# Designing a minibinder against SurE

The target is the 5'-nucleotidase SurE from Chromobacterium violaceum.

Target sequence: MKFLLSNDDGYFAPGLAMLAQTLQRYGEVVVVAPERDRSGASNSLTLDRPLTVRKAANGFHYVNGTPTDCVHLAVTGFLDFRPNMIFTGINHGPNMGDDTLYSGTVAAATEGFMLGIPSVAVSLAGHSGKHFASAGKVVEQLVERCLEEPFQQPVLLNVNVPDAPPEEVGALQVTRLGRRHAAQPVIKSQNPRGETIYWVGPVGAVQDAGAGTDFGCVASKQVSVTPLMLDLTAYGQLDRISTWLHR

Starting binder sequence: SARIERLKEGMLQLFAKVLTEMLKMGASESELYRFLKANKHYFKDFMAEEGLDLSDEYLNRELQAIMDKLMQ

In silico complex, binder last:
């Protein structure tokens, strides 16, 4: 097996180190990650400047670009081989429900999927920093399943692992994305120069978190595995909208 | 300088107030950490414009102290 690894948290991140350590048992590992934490930055390809690739003392490559840039550059140009699988993470914090739209961890895996490679985004669904090894064990299970029964076509998996010791983490469950309530208002503030500034407020409380959702699964201390698609067409609305449009 | 230290303290208070407001609005602990991760560069850039280049270590430590206090 040949693995390409990346992340959102940057090449120093302990979750990335755990991911690399875990996967090197199963094959060759190449890490290409952002030079620093890119959370909150654009998840798109960098089209307005050139990018550089450098090598850290630990053998990880780092890029002055987005997580998406890292995967794109590696697969289409930098690597002299094609990865069998791409893993992104292990992210320090969850990426569930609507949050997946803004996640660099998910975006990097999405890039790999668009390039025709099975891609898995892995997040540790909490901020303790103590249980990346629990997510590592989930990655082992996924790889072992892939060795036993390879995917016939590329998949994009979003995996959220409870932030708990391995013995408290339940089974892997296939889930759908949950949803949150409508966004909260912006937060109006004043900076120390006296300028009025606005912060994007928190996302709403979890609204759709029942059985079968990623939120519900992780809340029950189980591992959430959500297959994602890129086609945003609401096929169930096509006839209704056509009727409405052409009355 | 005394001015720069006052501005730095003002930025710490700003982040404490915003995190408090987010908590009042029902933000989860995860959302508060996501906010800090995404927005600490604003603090760093604000102070750099005033002539003080804050380390990531300093920012992470001070913002974590605010979180620890808030979550008690």
């Amino acid at each position: 097996m040949k693995f390409l690894l990346s992340n959102d948290d940057g090449y120093f991140a302990p979750g990335l180190a755990m991911l690399a350590q875990t996967l090197q048992r199963y094959g060759e590992v190449v890490v290409v990650a952002p030079e620093r934490d890119r959370s909150g930055a654009s998840n798109s390809l960098t089209l307005d400047r050139p990018l550089t690739v450098r090598k850290a003392a630990n053998g990880f490559h780092y890029v002055n670009g987005t997580p998406t840039d890292c995967v794109h550059l590696a697969v289409t140009g930098f690597l002299d081989f094609r990865p069998n699988m791409i893993f992104t993470g292990i992210n320090h914090g969850p990426n569930m429900g609507d949050d997946t739209l803004y996640s660099g961890t998910v975006a990097a895996a999405t890039e790999g999927f668009m390039l025709g490679i099975p891609s898995v985004a892995v997040s540790l669904a909490g901020h303790s920093g103590k249980h990346f090894a629990s997510a590592g064990k989930v990655v082992e299970q996924l790889v072992e399943r892939c060795l036993e029964e390879p995917f016939q076509q590329p998949v994009l998996l979003n995996v959220n692992v409870p932030d708990a010791p391995p013995e408290e983490v339940g089974a892997l469950q296939v889930t759908r994305l949950g949803r949150r309530h409508a966004a909260q208002p912006v937060i109006k503030s004043q900076n120390p120069r006296g300028e009025t500034i606005y912060w994007v407020g928190p996302v709403g409380a979890v609204q759709d978190a029942g059985a079968g959702t990623d939120f519900g699964c992780v809340a029950s201390k189980q591992v959430s595995v959500t297959p994602l698609m890129l086609d945003l067409t609401a096929y169930g609305q096509l006839d209704r909208i056509s009727t409405w449009l052409h009355r | 300088s005394a001015r720069i230290e006052r501005l730095k303290e003002g930025m710490l208070q700003l982040f404490a107030k915003v995190l408090t407001e987010m908590l009042k609005m029902g933000a989860s602990e995860s959302e508060l950490y996501r906010f800090l991760k995404a927005n600490k560069h604003y603090f760093k850039d604000f102070m750099a414009e005033e002539g003080l280049d804050l380390s990531d270590e300093y920012l992470n430590r001070e913002l974590q102290a605010i979180m620890d206090k808030l979550m008690q």

Every structure and binding outcome here comes from computation, not experiment.

## Where the binder's two helices meet

Would the M25R mutant outcompete the starting design for the target?

Result: Yes, plausibly it would, and it becomes the current lead. M25, on helix 1, lies against target Q184, P185, I187 and P202. Arginine keeps the I187 contact and hydrogen-bonds to the P185 backbone, so a long chain with a polar tip seems to suit this spot. Binder E31 also gains a salt bridge to target R180, though it loses a bond to the V203 backbone.

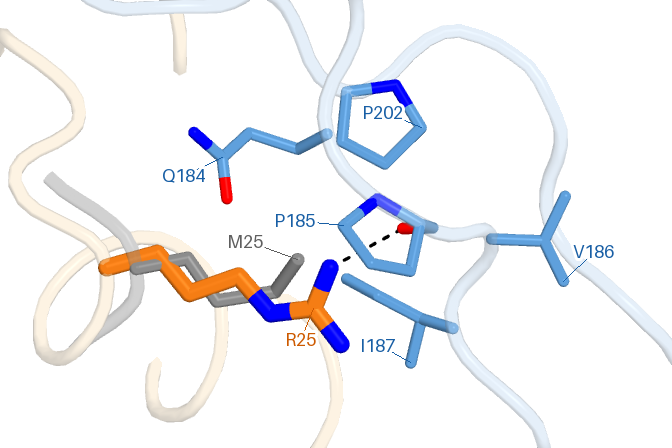
M25R beside target Q184, P185, V186, I187 and P202, with the old side chain gray, the new one orange and the target's residues blue. Here and below, any dashes link polar atoms that lie close in one sampled model; the text follows the consensus of the predictions, so the two can differ.

What happens to binding in the M22V mutant?

Result: It likely goes up, and the swap is kept. On helix 1, methionine only grazes target I187, while valine grazes I187 and P202. Binder F35 now rests on P202, and binder K37 bonds to the target's H92 backbone. The smaller side chain may let its neighbors settle closer.

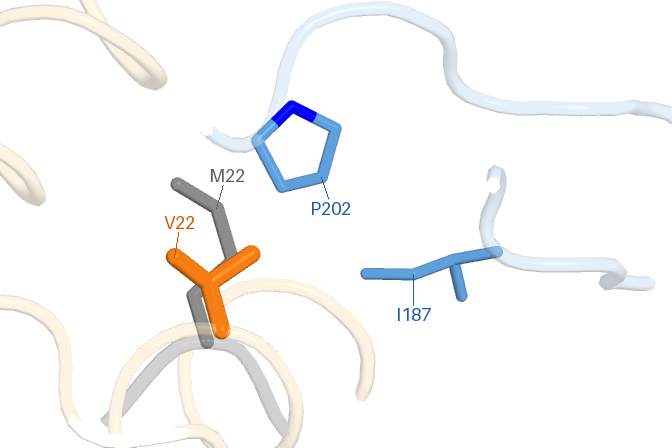
M22V beside target I187 and P202.

Is the S30G mutant affinity-enhancing, affinity-reducing or neutral?

Result: Affinity-reducing, by prediction. S30, early in helix 2, brushes target P94 and H127, whereas glycine makes no lasting contact. Binder F35 gains target G201, but binder R34 loses its hydrogen bond to the P94 backbone, which may explain the drop.

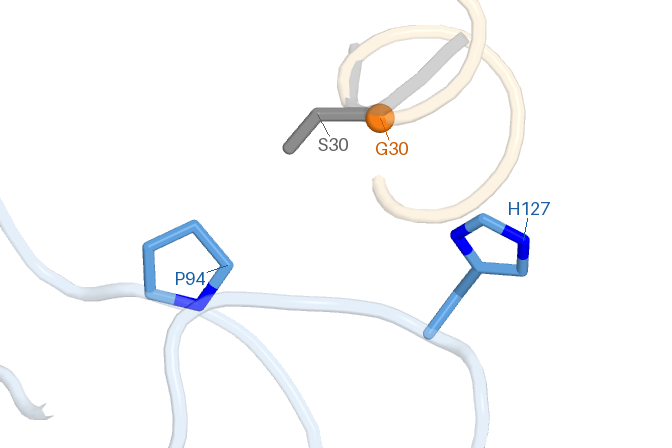
S30G beside target P94 and H127.

Does E21Y make this a better binder?

Result: No, a worse one in the model. Glutamate and tyrosine both lean on target I187 from helix 1, and binder R25 even adds contacts with target Q184 and P202. The contacts do not explain the loss.

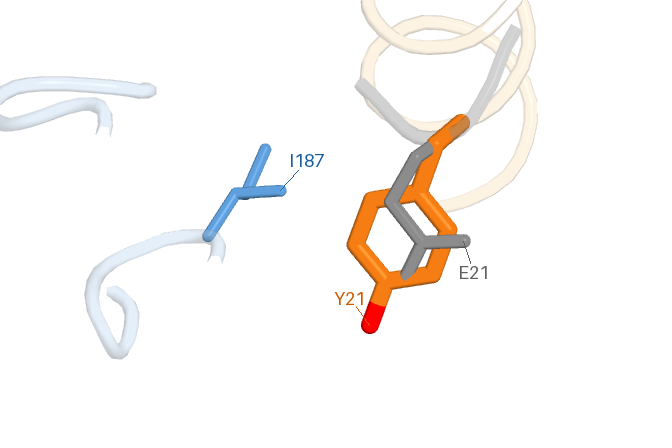
E21Y beside target I187.

Is binding worse or better with E29D?

Result: Worse, as predicted. Neither acid holds a contact with the target from this helix 2 position. Aspartate generally favors helices less than glutamate does, so the cost may lie within the binder.

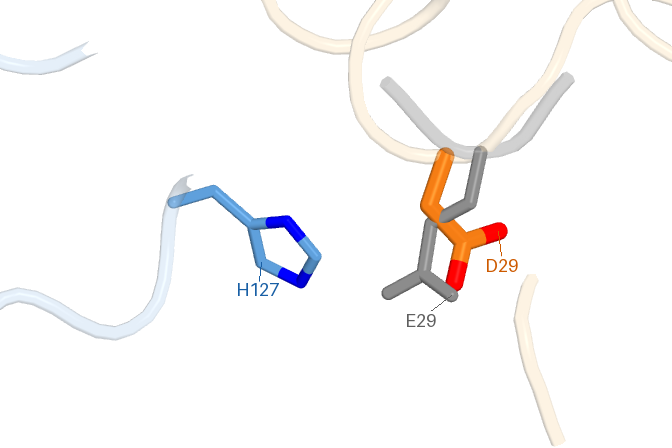
E29D with target H127.

## Along the faces of both helices

Would the mutant carrying G10A, Y33P and D45Y outcompete the current lead?

Result: No, plausibly it would lose. A10 on helix 1 meets target P192 more fully than glycine does. On helix 2, P33 keeps tyrosine's contact with target H127, and Y45 gives up aspartate's faint touch on target R36. Binder L7, L14 and V18 each lose a contact. Proline may distort the helix, but the three effects cannot be separated.

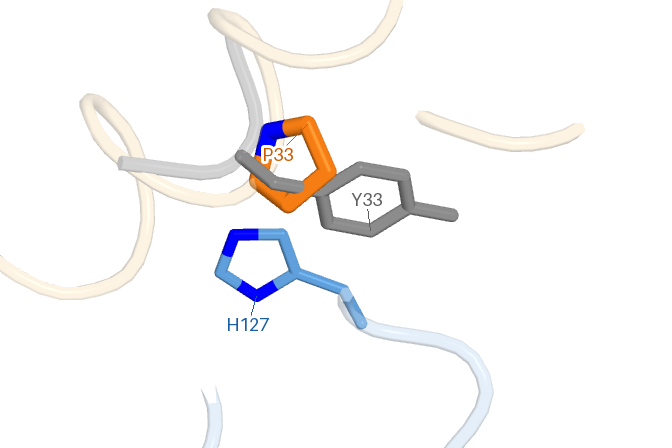
Y33P beside target H127.

What happens to binding when S30G, R34E and N39H come together?

Result: It likely goes up, and all three helix 2 swaps enter the current lead. R34 bonds to the target's P94 backbone and pairs with D99, while E34 instead lies against H127 and hydrogen-bonds to it. H39 keeps asparagine's contact with target W199 and adds a bond to the V200 backbone. G30, like serine, only skims H127. Since S30G alone does worse, the gain probably involves one or both of the other swaps.

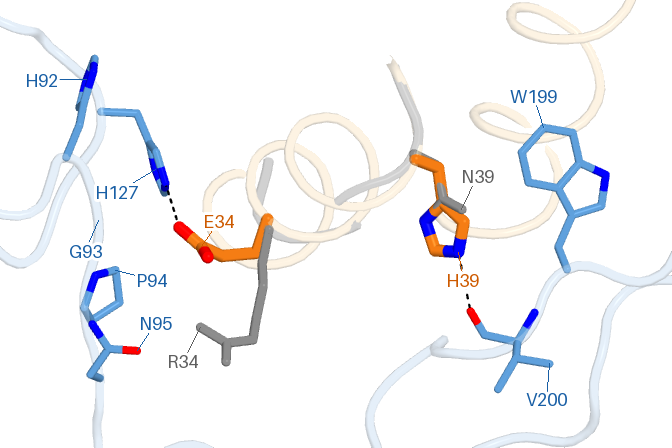
R34E and N39H among target H92, G93, P94, N95, H127, W199 and V200.

Is the mutant with V18Y, G30I and F46D affinity-enhancing, affinity-reducing or neutral?

Result: Strongly affinity-reducing, in the prediction. Y18 on helix 1 adds target I187 to valine's contact with W199, and I30 reaches target P94. On helix 2, D46 trades phenylalanine's packing against target N191, P192 and R193 for a salt bridge to R193. Binder F35 and H39 also lose their hold on target residues 200 to 202. Removing the ring or crowding W199 could each contribute.

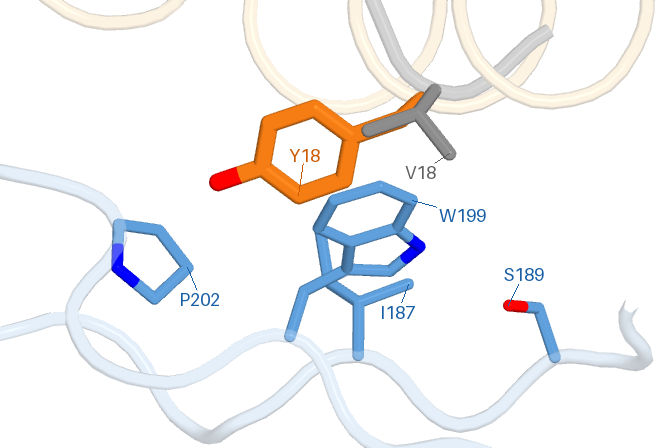
V18Y beside target I187, S189, W199 and P202.

Does M11L make this a better binder?

Result: No, it is predicted to be no different, and M11 stays. Both side chains rest on target P192 from helix 1, which suggests that either hydrophobic residue can cover the proline ring.

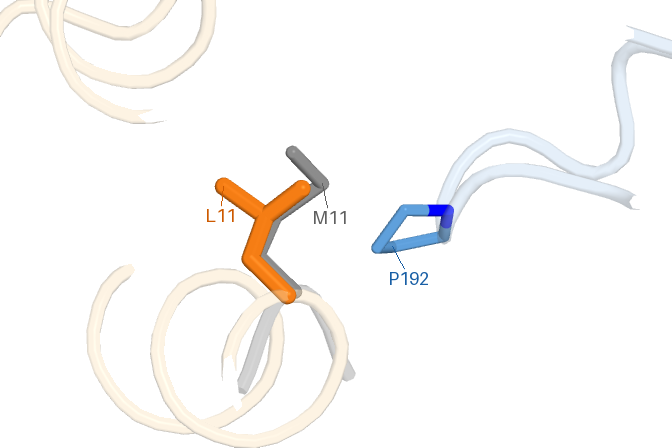
M11L beside target P192.

## The middle of helix 2 and its surroundings

Is binding worse or better with E34D?

Result: Worse, according to the model. Aspartate keeps the hydrogen bond to target H127 but no longer lies against it. The backbone of binder G30 gains a bond to H127, while binder K37 loses one to target N91. With the charge unchanged, glutamate's extra length appears to matter.

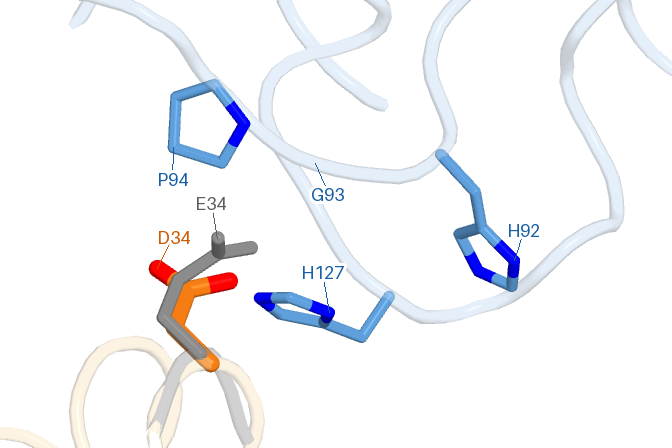
E34D near target H92, G93, P94 and H127.

Would the A38Q mutant outcompete the current lead?

Result: Plausibly not; they look evenly matched, and A38 stays. Alanine just brushes target S39 and G40. Glutamine adds a light touch on G201, and binder E34 gains target P94. There seems to be room for the longer chain, but it finds no hydrogen-bond partner on the target.

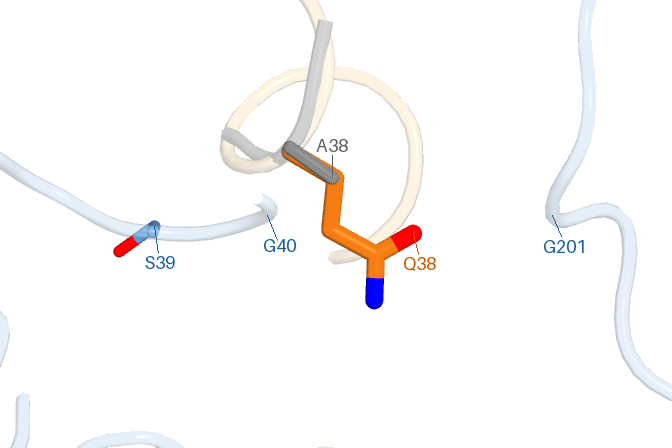
A38Q beside target S39, G40 and G201.

What happens to binding in the mutant with V22L, E34G and F46S?

Result: It likely falls sharply. L22 presses on target I187 and P202, more contact than valine makes. G34 gives up glutamate's bond and packing with target H127, and S46 keeps only a trace of phenylalanine's contacts, at target R193. Binder F35 and H39 again lose target residues 200 to 202. Two side chains are stripped back at once, so neither can take the blame alone.

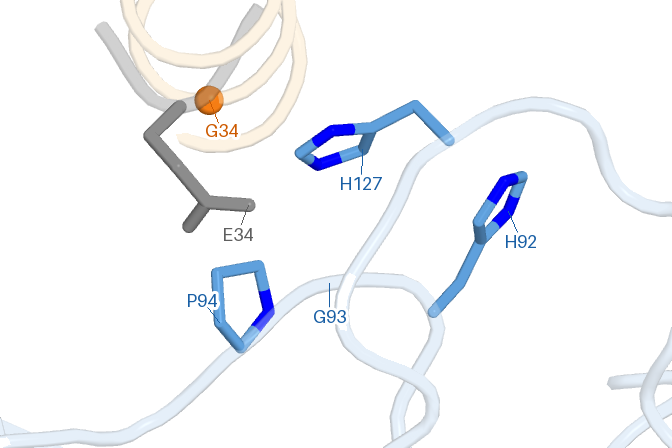
E34G near target H92, G93, P94 and H127.

Is the E34R mutant affinity-enhancing, affinity-reducing or neutral?

Result: It is computed to be strongly affinity-reducing. Arginine abandons target H127 and forms a salt bridge with D99, but its positive charge sits close to target R180. Repulsion and the lost H127 contacts probably outweigh the bridge. This single reversal supports a real role for R34E in the earlier three-swap gain.

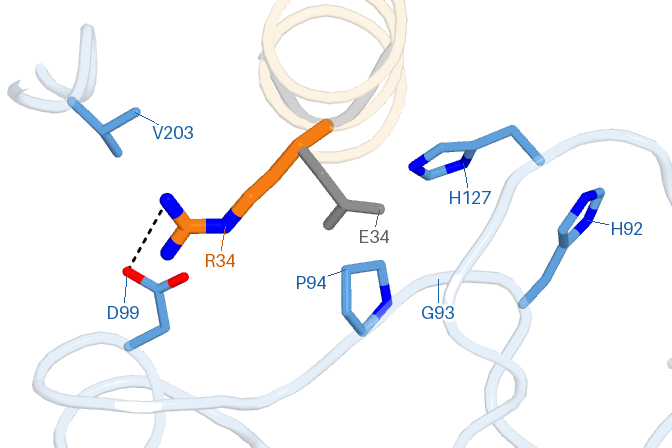
E34R among target H92, G93, P94, D99, H127 and V203.

## Around the target's P192, W199 and H127

Does combining L14I, F15L and Y33I make this a better binder?

Result: No, the prediction is a worse one. On helix 1, I14 keeps leucine's contact with target N191 but trades W199 for P192, and L15 replaces phenylalanine against W199. I33 takes tyrosine's place on target H127, and binder K37 loses its bond to target N91. Thinner cover over the tryptophan is a possible cause, though no swap is tested alone.

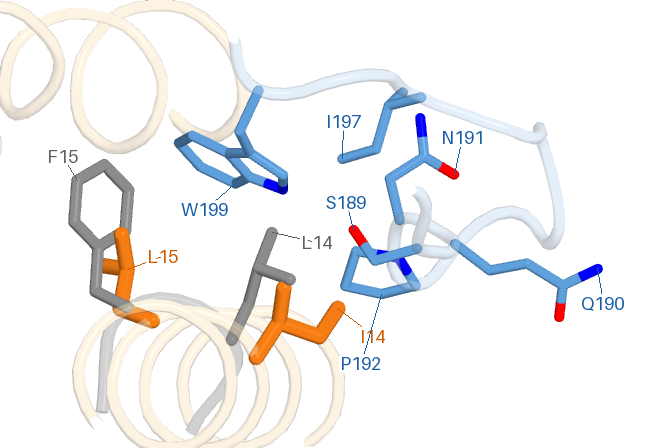
L14I and F15L near target S189, Q190, N191, P192, I197 and W199.

Is binding worse or better with L7T, K40Y and E50D?

Result: Far worse, as modelled. T7 on helix 1 only grazes target P192, which leucine covers. On helix 2, Y40 loses lysine's slight contact with target D37, while D50 preserves glutamate's salt bridge to target R193. Binder K37 again loses target N91. Weaker packing on P192 may contribute, but these changes do not clearly account for so large a drop.

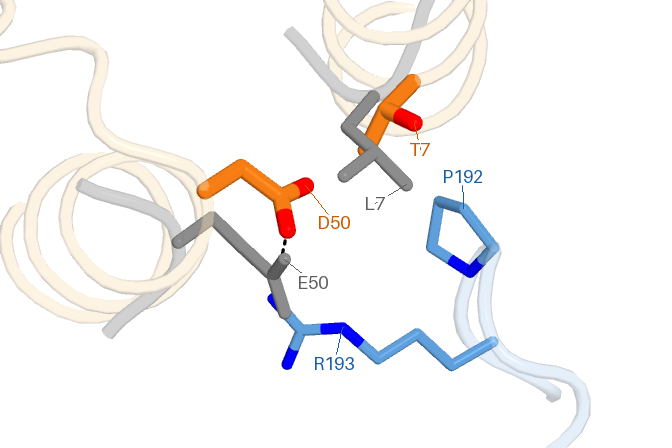
E50D and L7T beside target P192 and R193.

Would the G30L mutant outcompete the current lead?

Result: Plausibly not; the two look about equal, and G30 stays. Glycine hardly reaches target H127, whereas leucine lies against P94, G126 and H127. The added contact brings no predicted gain, so this position appears peripheral in the current lead.

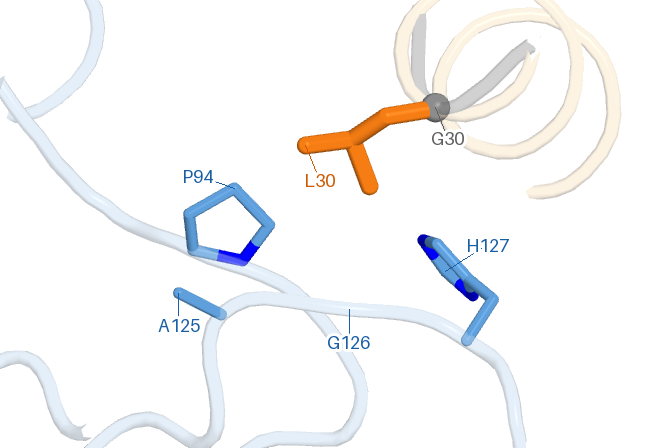
G30L beside target P94, A125, G126 and H127.

## The whole interface

The best design carries M22V, M25R, S30G, R34E and N39H. It is predicted to bind far better than the starting design, with a confidently modelled interface.

Final binder sequence: SARIERLKEGMLQLFAKVLTEVLKRGASEGELYEFLKAHKHYFKDFMAEEGLDLSDEYLNRELQAIMDKLMQ

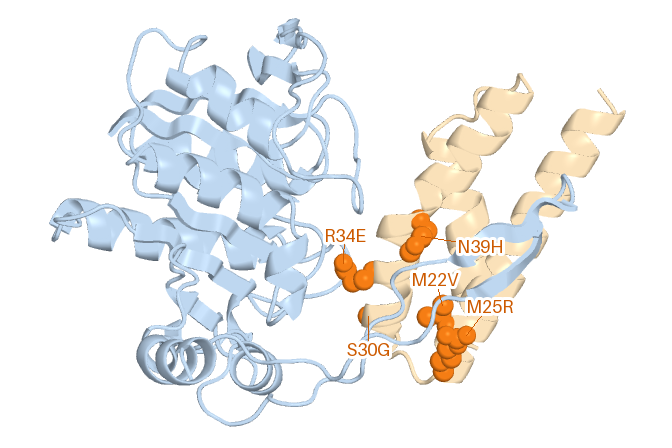
The final complex, with the target pale blue, the binder pale orange and the side chains that differ from the start as orange spheres.

The predictions favor a hydrophobic and aromatic surface over the target's W199, supplied by binder L14, F15, V18, F35, H39 and Y42. Target P192 is covered by binder L7, F46 and either methionine or leucine at 11. At binder position 22, compact valine does better than methionine.

Around this core, the predictions favor polar side chains that reach specific partners. Binder R25 and H39 bond to the target backbone at P185 and V200, and binder E34 both bonds to and lies against target H127. Binder K37 engages target D9, N91 and H92, binder E31 pairs with target R180, and binder E49 and E50 pair with target R193. Of these, only positions 25 and 34 are tested by single swaps.

In the binder, the predictions argue against arginine or the shorter aspartate at 34, tyrosine at 21 and aspartate at 29. Small polar replacements for F46 or L7 and proline in helix 2 are also suspect, though they appear only alongside other swaps. Extra bulk at 30 or 38 is tolerated but brings no expected gain.